# Tuning an antibody Fv against a vigilin-like protein

The target is a vigilin-like protein from Euteleostomi, possibly a single domain of it.

Target sequence: ENERTKDLIVEQRFHRTIIGQKGEKIKEVRDKFPEVIINFPDPSQKSDIVQLRGPKNEVEKCAKFLQKIIADLIENSFSLSVPIFKQFHKNIIGKGGANIKKVRL

Starting antibody Fv: VH: EVQLQESGTELVKPGASVKISCKASGYTSTNAVNHWVKQRPEQGLEWIGYIDASDGETKYNEKFKVKATLTADQSSSTAYMQLNSLTSEDSAVYFCKRLDKDKVNKAYWGQGTTLTVSS VL: DIELTQSPSSLSASLGGKVTITCKASQDLDDDVGWYQHKPGKGPRLLIHYALLLQPGIPSRFRGSGSGRDYSFSISNLEGGDIATYYCLQWIDGITFGGGTKLEIK

Folding the sequences together gives this model.
Amino acid sequence: ENERTKDLIVEQRFHRTIIGQKGEKIKEVRDKFPEVIINFPDPSQKSDIVQLRGPKNEVEKCAKFLQKIIADLIENSFSLSVPIFKQFHKNIIGKGGANIKKVRL
Amino acid sequence: EVQLQESGTELVKPGASVKISCKASGYTSTNAVNHWVKQRPEQGLEWIGYIDASDGETKYNEKFKVKATLTADQSSSTAYMQLNSLTSEDSAVYFCKRLDKDKVNKAYWGQGTTLTVSS
Amino acid sequence: DIELTQSPSSLSASLGGKVTITCKASQDLDDDVGWYQHKPGKGPRLLIHYALLLQPGIPSRFRGSGSGRDYSFSISNLEGGDIATYYCLQWIDGITFGGGTKLEIK
């Protein structure tokens, strides 16, 4: 009974990028964490939640792996949005996307 | 367990309007999306639109943009769909579907409201 | 407005067989395609989303494929419980259902 369900806050706009074309990106994650079920919401749900289920330790490792991918995606999005004022980061774009994380559930 | 109760069967005359309700019970969160779907006998499904209870956002199938108006009352956990200028083409079963944004892929369906438009 | 042309409108197949349903879109859907199973007296059930991702608990004998404007859905090793109407749908702009495919098993 080491099974754990963990809800990971992932903005819906990043779900497709994490899945990748023809599922190739998510397949890499599933191959690295084969005991973790990664459940993406139906787009019509408008949900920023991705559910992980599996052995507790593997779920936590998978969550950290995905959170790193998400952090990189958020930082790259801000870089494209604020070209010449990127150095004024504290008031304009937040550092590494930390200020735009959704409320945990 | 969450249950959705739609308003009952409606028999109306052409040209009238009707307001169909979809009340959630056993549920206290407003973080949900309510979709409405039309099903006619021997025909497929048509999506009408949604209303997002968390921010009031609506989106409509272009075909229903004038026909339908979606609203919600957060205090009663009830979503509404008003259908205007009814014709026989509006005779159908109308389903509401509630999706809790906090429970991945958990959907609740109403029992359906049968609308008959006849003179 | 996005249109989905689903083919065929009905199918008859044998237990243990395989069927394939196609869904052609009026524009590129960028894999924002799902496949629903609808049985009489029940709400529709999502089987596949993002064109090829099975929902948890759905057997691997259900398969989605395709890209762009052309998508396919197949069921292998048909069972009596697969009798239903199947719909493709898109989510890129609102929701559109295909016309449906009624599956019968003889």

Every structure and outcome below is a computed prediction, and none has been checked in the lab.

## 1. H:His35 and H:Lys101

The first step pairs H:p.His35Phe with H:p.Lys101Met, and the calculation disfavors it. (H: and L: mark the antibody's heavy and light chains, target residues have no prefix, and each chain is numbered sequentially.)

In CDR-H1, H:His35 rests against Ser44 and hydrogen-bonds to its backbone. In CDR-H3, H:Lys101 lies along Lys46 and bonds to Ser47 through its own backbone. The variant has no reliable pose, but phenylalanine cannot supply histidine's hydrogen bond, which may matter. The starting design remains the parent sequence, the best so far and the base for the next mutation.

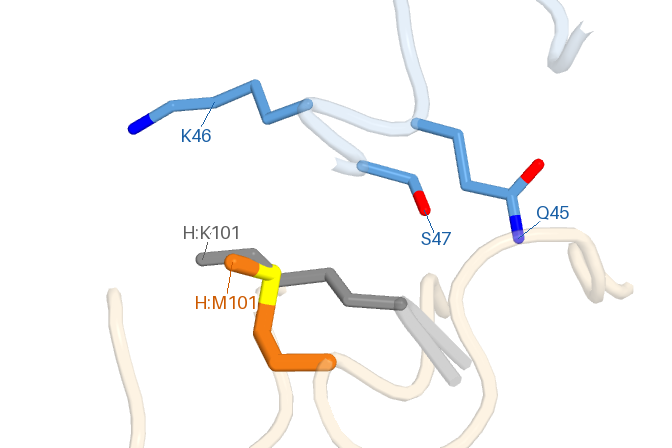
H:p.Lys101Met overlaid on the parent pose, with the old side chain gray, the new one orange, and target residues Gln45, Lys46 and Ser47 blue. These views use one predicted model apiece and draw its polar contacts as dashes; the description keeps to bonds found in a majority of the models.

## 2. H:Tyr50 and L:Leu53

Together, H:p.Tyr50Lys and L:p.Leu53Asn are predicted to destabilize the complex, so both are dropped. H:Tyr50 in CDR-H2 leans on Lys46, while L:Leu53 in CDR-L2 covers Ile19 on a target helix. The new geometry is uncertain. Plausibly, lysine repels Lys46, or polar asparagine makes a poor partner for isoleucine.

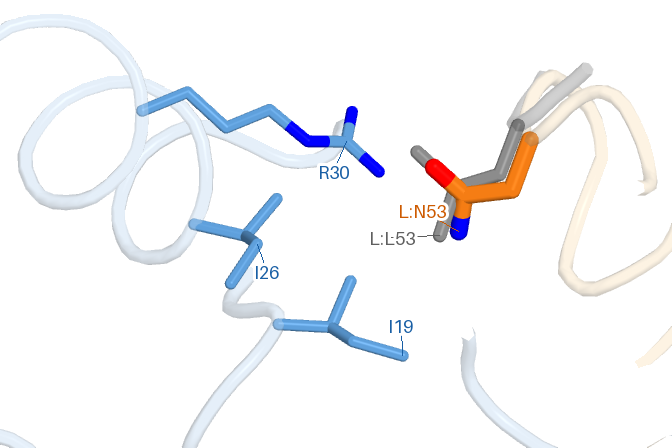
L:p.Leu53Asn overlaid on the parent pose, with Ile19, Ile26 and Arg30.

## 3. L:Tyr50

The calculation disfavors L:p.Tyr50Trp, and tyrosine stays. This CDR-L2 ring sits against hydrophobic Ile19 and Pro43. Tryptophan is also aromatic but may be too bulky for the space, although it cannot be placed reliably enough to tell.

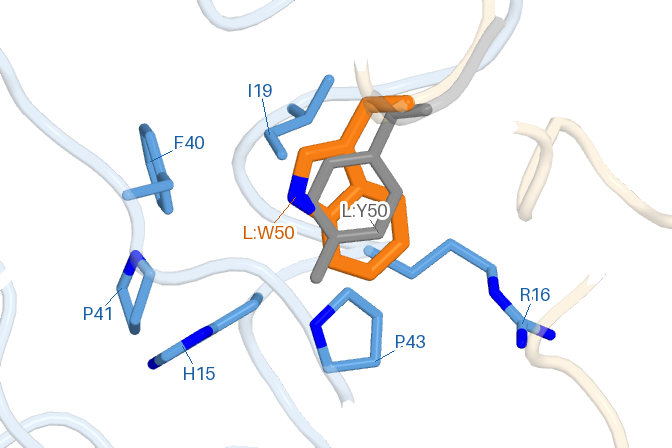
L:p.Tyr50Trp with target residues including Arg16, Ile19 and Pro43.

## 4. H:Tyr50 and H:Val104

Combining H:p.Tyr50Asp with H:p.Val104His is predicted to destabilize the complex, leaving the parent sequence unchanged. Aspartate could attract Lys46, but it removes the ring that lysine rests on. In CDR-H3, H:Val104 nestles among Asn39, Pro41, Ile49 and Gln51, where a larger, more polar histidine may fit badly. No trustworthy pose emerges to confirm either idea.

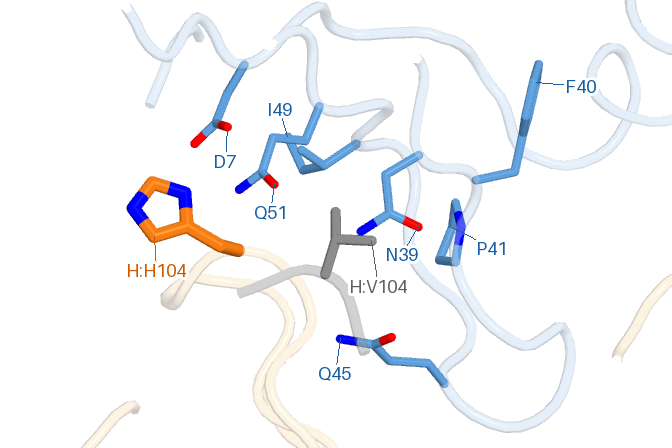
H:p.Val104His overlaid on the parent pose, near Asn39, Pro41, Ile49 and Gln51.

## 5. H:Asp102 and H:Val104

Here H:p.Val104His comes with H:p.Asp102Phe, and the pair is disfavored and discarded. H:Asp102 in CDR-H3 only grazes Asp7, so it has little direct contact to lose. The variant's contacts are unresolved. Histidine is a suspect because it also features in step 4, but it is never tested alone.

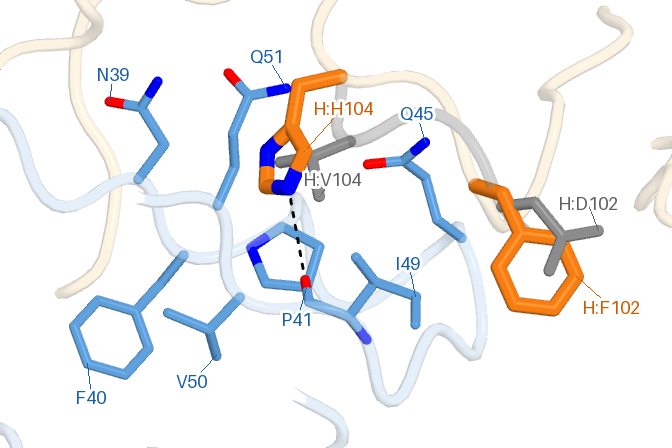
H:p.Val104His and H:p.Asp102Phe, shown with Asn39, Pro41, Ile49 and Gln51.

## 6. H:Val33

On its own, H:p.Val33Glu is predicted to destabilize the complex, so valine is retained. This CDR-H1 residue touches Lys46, which already forms salt bridges with H:Asp52 and H:Glu57. The model cannot settle on a pose, but another acid may crowd those charges while sacrificing a nonpolar contact.

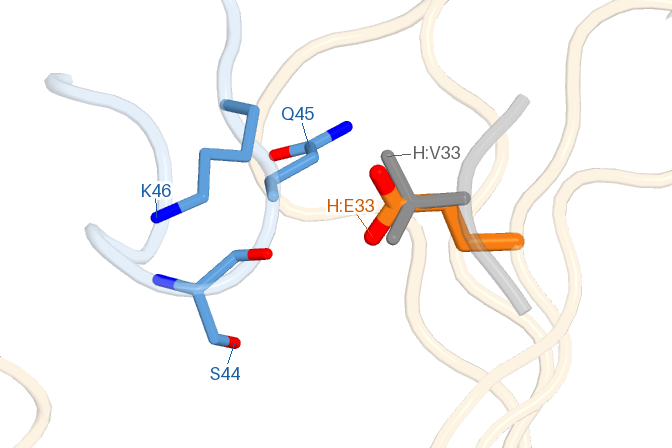
H:p.Val33Glu with Ser44, Gln45 and Lys46.

## 7. H:Leu99 and L:Asp31

The calculation favors H:p.Leu99Glu with L:p.Asp31Glu, and both enter the parent sequence.

In CDR-L1, L:Asp31 hardly reaches Arg16 or Lys22. Glutamate, one carbon longer, lies against Arg16, forms a salt bridge with it and hydrogen-bonds to the Lys22 backbone. L:Asp30 loses its own bridge to Arg16, while L:Tyr50 gains contact with that arginine.

In CDR-H3, H:Glu99 keeps leucine's contacts with Ser44 and Gln45 and adds a hydrogen bond to Ser44, though it sits near the like-charged Asp42. Framework residue L:His49 also gains a hydrogen bond to Asp42. This step cannot divide the credit between the mutations.

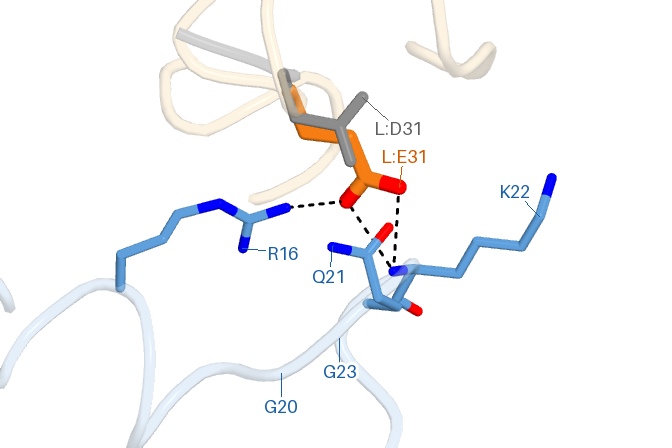
L:p.Asp31Glu with Arg16 and the Gly20–Gly23 loop.

## 8. H:Asp100 and H:Val104

The CDR-H3 mutations H:p.Asp100Tyr and H:p.Val104Pro are predicted to stabilize the complex and are carried forward. H:Tyr100 keeps the same backbone hydrogen bond to Gln45. Proline retains only Gln51 among valine's partners, and H:Asn105 loses its bond to Asn39. These contacts do not explain the gain, though proline might stiffen the loop in a useful shape.

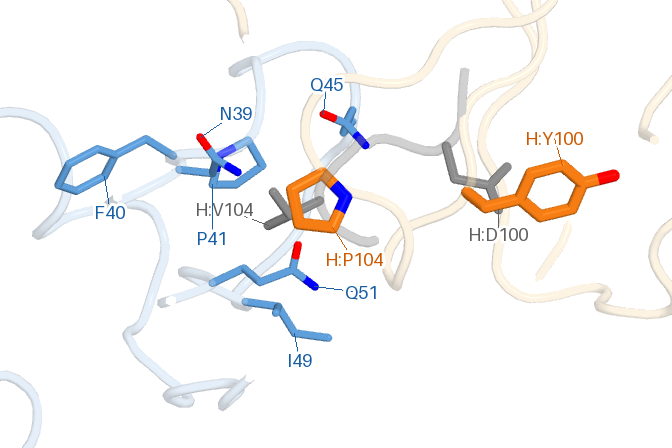
H:p.Val104Pro and H:p.Asp100Tyr, shown with Asn39, Gln45, Ile49 and Gln51.

## 9. H:Asp102 and L:Trp91

Pairing H:p.Asp102Leu with L:p.Trp91Arg is strongly disfavored by the calculation, and neither is kept. H:Asp102 now just brushes Ile49, while L:Trp91 in CDR-L3 rests on Pro43. Without a dependable pose the cause is open. A long, charged arginine may suit Pro43 poorly, or leucine may unsettle CDR-H3.

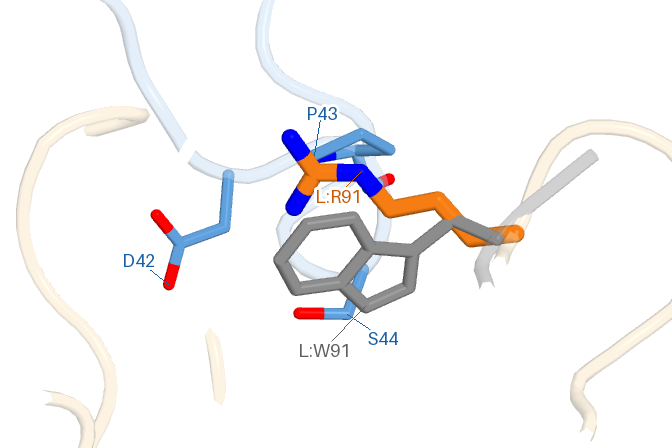
L:p.Trp91Arg overlaid on the parent pose, with Asp42, Pro43 and Ser44.

## 10. L:Glu31

The reversion L:p.Glu31Asp is predicted to destabilize the complex markedly, so glutamate stays. The shorter side chain merely skims Arg16, giving up the salt bridge, the contact with Gln21 and the bond to the Lys22 backbone. H:Glu99 also loses its packing against Ser44.

L:Asp32 picks up a bridge to Arg16 and L:Trp91 touches Asp42, but these do not compensate. Since the charge is unchanged, this single mutation points to reach as the reason L:Glu31 matters.

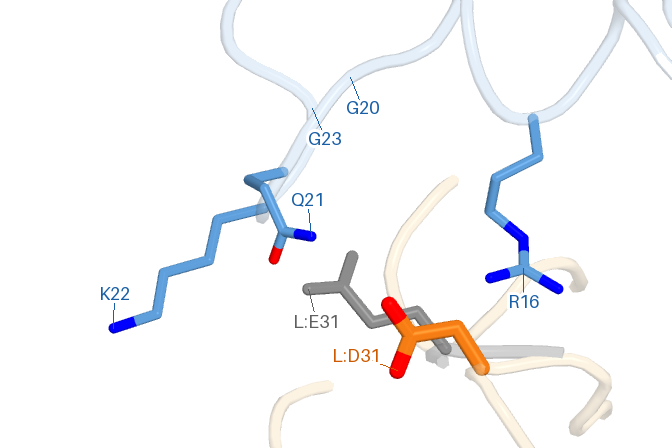
L:p.Glu31Asp with Arg16, Gln21 and Lys22.

## 11. H:Lys101 and H:Asn105

The calculation strongly disfavors H:p.Lys101Tyr with H:p.Asn105Tyr, and the parent sequence stands. H:Lys101 lies against Ser47 and Lys46, despite sharing the latter's charge. H:Asn105, also in CDR-H3, hydrogen-bonds to the Phe40 backbone and, through its own backbone, to Gln45. Bulky rings may disrupt this close fit, though their placement is uncertain.

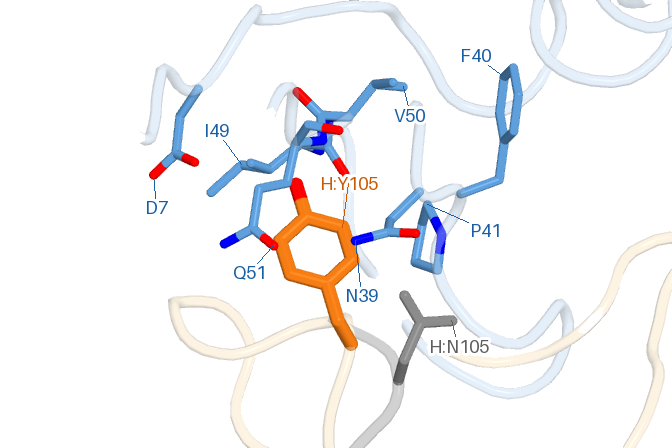
H:p.Asn105Tyr with target residues including Asn39, Phe40 and Pro41.

## 12. H:His35 and H:Pro104

With H:p.His35Ser and H:p.Pro104Asn, the complex is predicted to be greatly destabilized, and both are set aside. No credible pose is available. Serine may be too short to reach Ser44 as histidine does, while asparagine would remove proline's constraint on the loop beside Gln51.

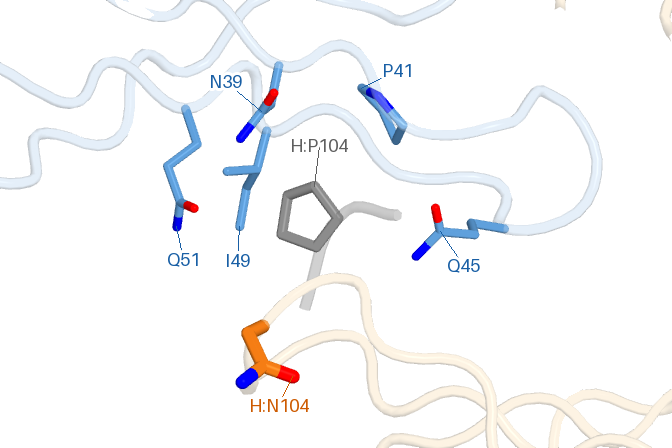
H:p.Pro104Asn overlaid on the parent pose, near Asn39, Ile49 and Gln51.

## 13. H:Val33 and H:Lys101

H:p.Val33Gln plus H:p.Lys101Leu is heavily disfavored, so the parent sequence carries on. Both original residues touch Lys46, and the variant's arrangement is unclear. Leucine removes a like-charge pairing, but any benefit seems outweighed, perhaps by its branched shape or by the loss of compact, nonpolar valine.

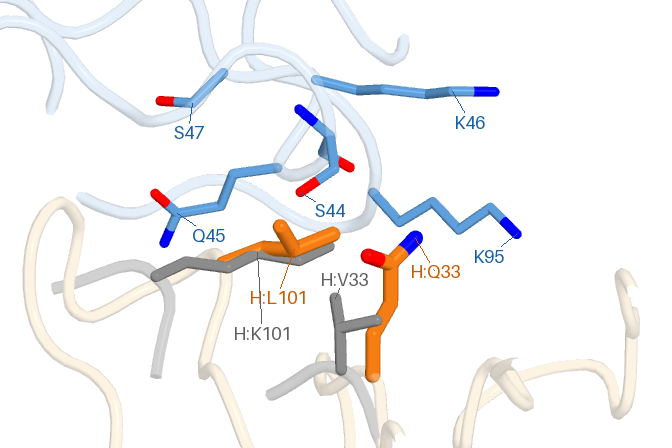
H:p.Lys101Leu and H:p.Val33Gln, shown with Ser44, Gln45, Lys46 and Ser47.

## 14. L:Gln55 and L:Trp91

Together, L:p.Gln55Leu and L:p.Trp91Asn are predicted to stabilize the complex, and they join the parent sequence. L:Gln55 in CDR-L2 has marginal contact with Asp42, and leucine has no consistent target partner. L:Asn91 still meets Pro43, so that contact does not require a large ring. Meanwhile, L:His49 shifts its packing from Phe40 to Asp42. These modest changes do not clearly account for the gain.

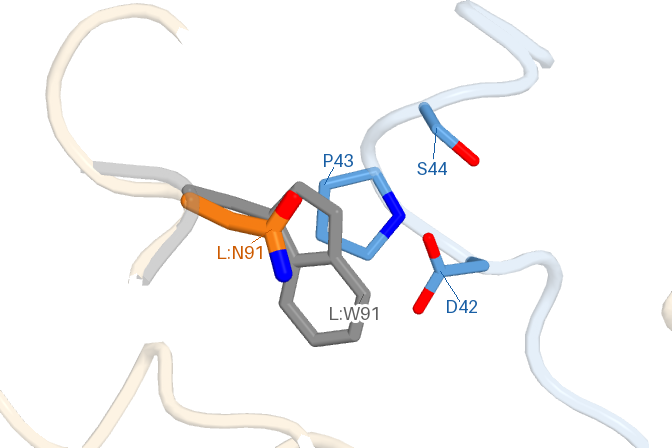
L:p.Trp91Asn with Asp42, Pro43 and Ser44.

## 15. L:Asp32

The single mutation L:p.Asp32Tyr is favored by the calculation and is kept. Where this CDR-L1 aspartate scarcely meets Arg16, tyrosine lies against both Arg16 and Pro43. L:Asp30 also regains its salt bridge to Arg16. With acids already nearby, the arginine seems better served by a broad ring than by more negative charge.

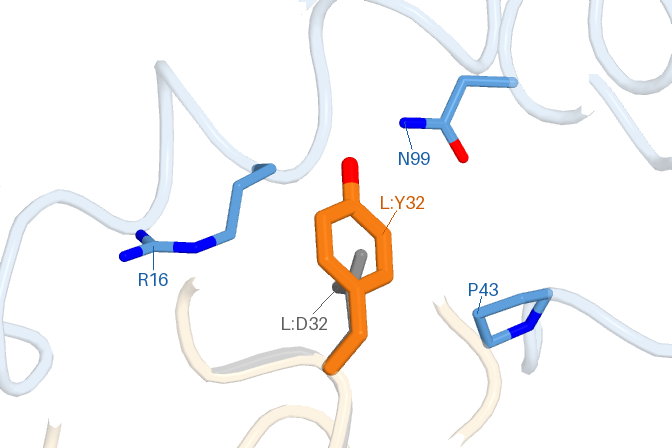
L:p.Asp32Tyr with Arg16, Pro43 and Asn99, the previous binder overlaid on the new pose.

## 16. H:His35 and L:Tyr50

Introducing H:p.His35Thr and L:p.Tyr50Thr is predicted to destabilize the complex, and neither is adopted. H:Thr35 loses hold of Ser44, as does H:Glu99. L:Thr50 keeps Arg16 but no longer reaches Ile19 or Pro43.

L:His49 gains contact with Pro41 and Pro43, and L:Asn91 replaces it as a hydrogen-bond partner of Asp42. This rearrangement apparently cannot make up for what the smaller side chains leave uncovered.

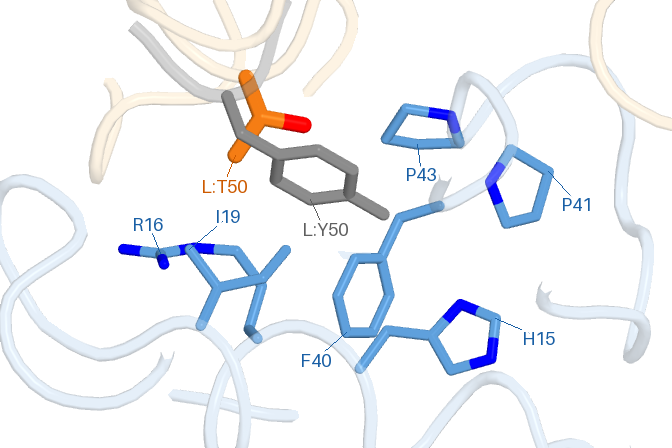
L:p.Tyr50Thr with target residues including Arg16, Ile19 and Pro43.

## The resulting design

The best design comes from step 15. It carries H:p.Leu99Glu, H:p.Asp100Tyr, H:p.Val104Pro, L:p.Asp31Glu, L:p.Asp32Tyr, L:p.Gln55Leu and L:p.Trp91Asn. The calculation strongly favors it over the start and models its interface with confidence.

Final sequence: VH: EVQLQESGTELVKPGASVKISCKASGYTSTNAVNHWVKQRPEQGLEWIGYIDASDGETKYNEKFKVKATLTADQSSSTAYMQLNSLTSEDSAVYFCKREYKDKPNKAYWGQGTTLTVSS VL: DIELTQSPSSLSASLGGKVTITCKASQDLDEYVGWYQHKPGKGPRLLIHYALLLLPGIPSRFRGSGSGRDYSFSISNLEGGDIATYYCLQNIDGITFGGGTKLEIK

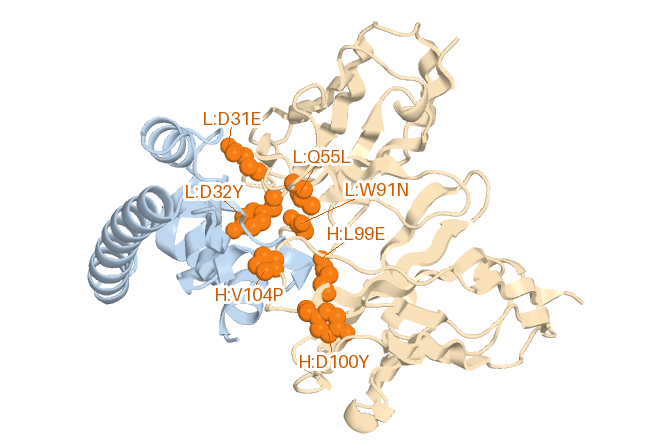
The whole final complex, with the target pale blue, the binder pale orange, and side chains that differ from the start as orange spheres.

## What this target wants from a binder

The clearest predicted preferences surround Arg16: an acid with glutamate's reach at L:31 and a tyrosine ring at L:32, supported by L:Asp30. Nearby, L:Tyr50 spans Arg16, Ile19 and Pro43 and is preferred to tryptophan, while L:Leu53 adds nonpolar cover for Ile19.

Along Ser44 to Ser47, the predictions favor designs with H:His35 and H:Glu99 hydrogen-bonding to Ser44 and the CDR-H3 backbone holding Gln45 and Ser47. Lys46 is flanked by H:Val33, H:Tyr50 and H:Lys101, and its charge is met by H:Asp52 and H:Glu57. A further acid at H:33 is disfavored.

Paired mutations give less certain guidance. Favored designs have compact, nonpolar proline at H:104 and accept asparagine at L:91. The predictions argue against histidine or asparagine at H:104, arginine at L:91, hydrophobic residues at H:102, and the tested replacements of H:His35, H:Tyr50, H:Lys101 and H:Asn105.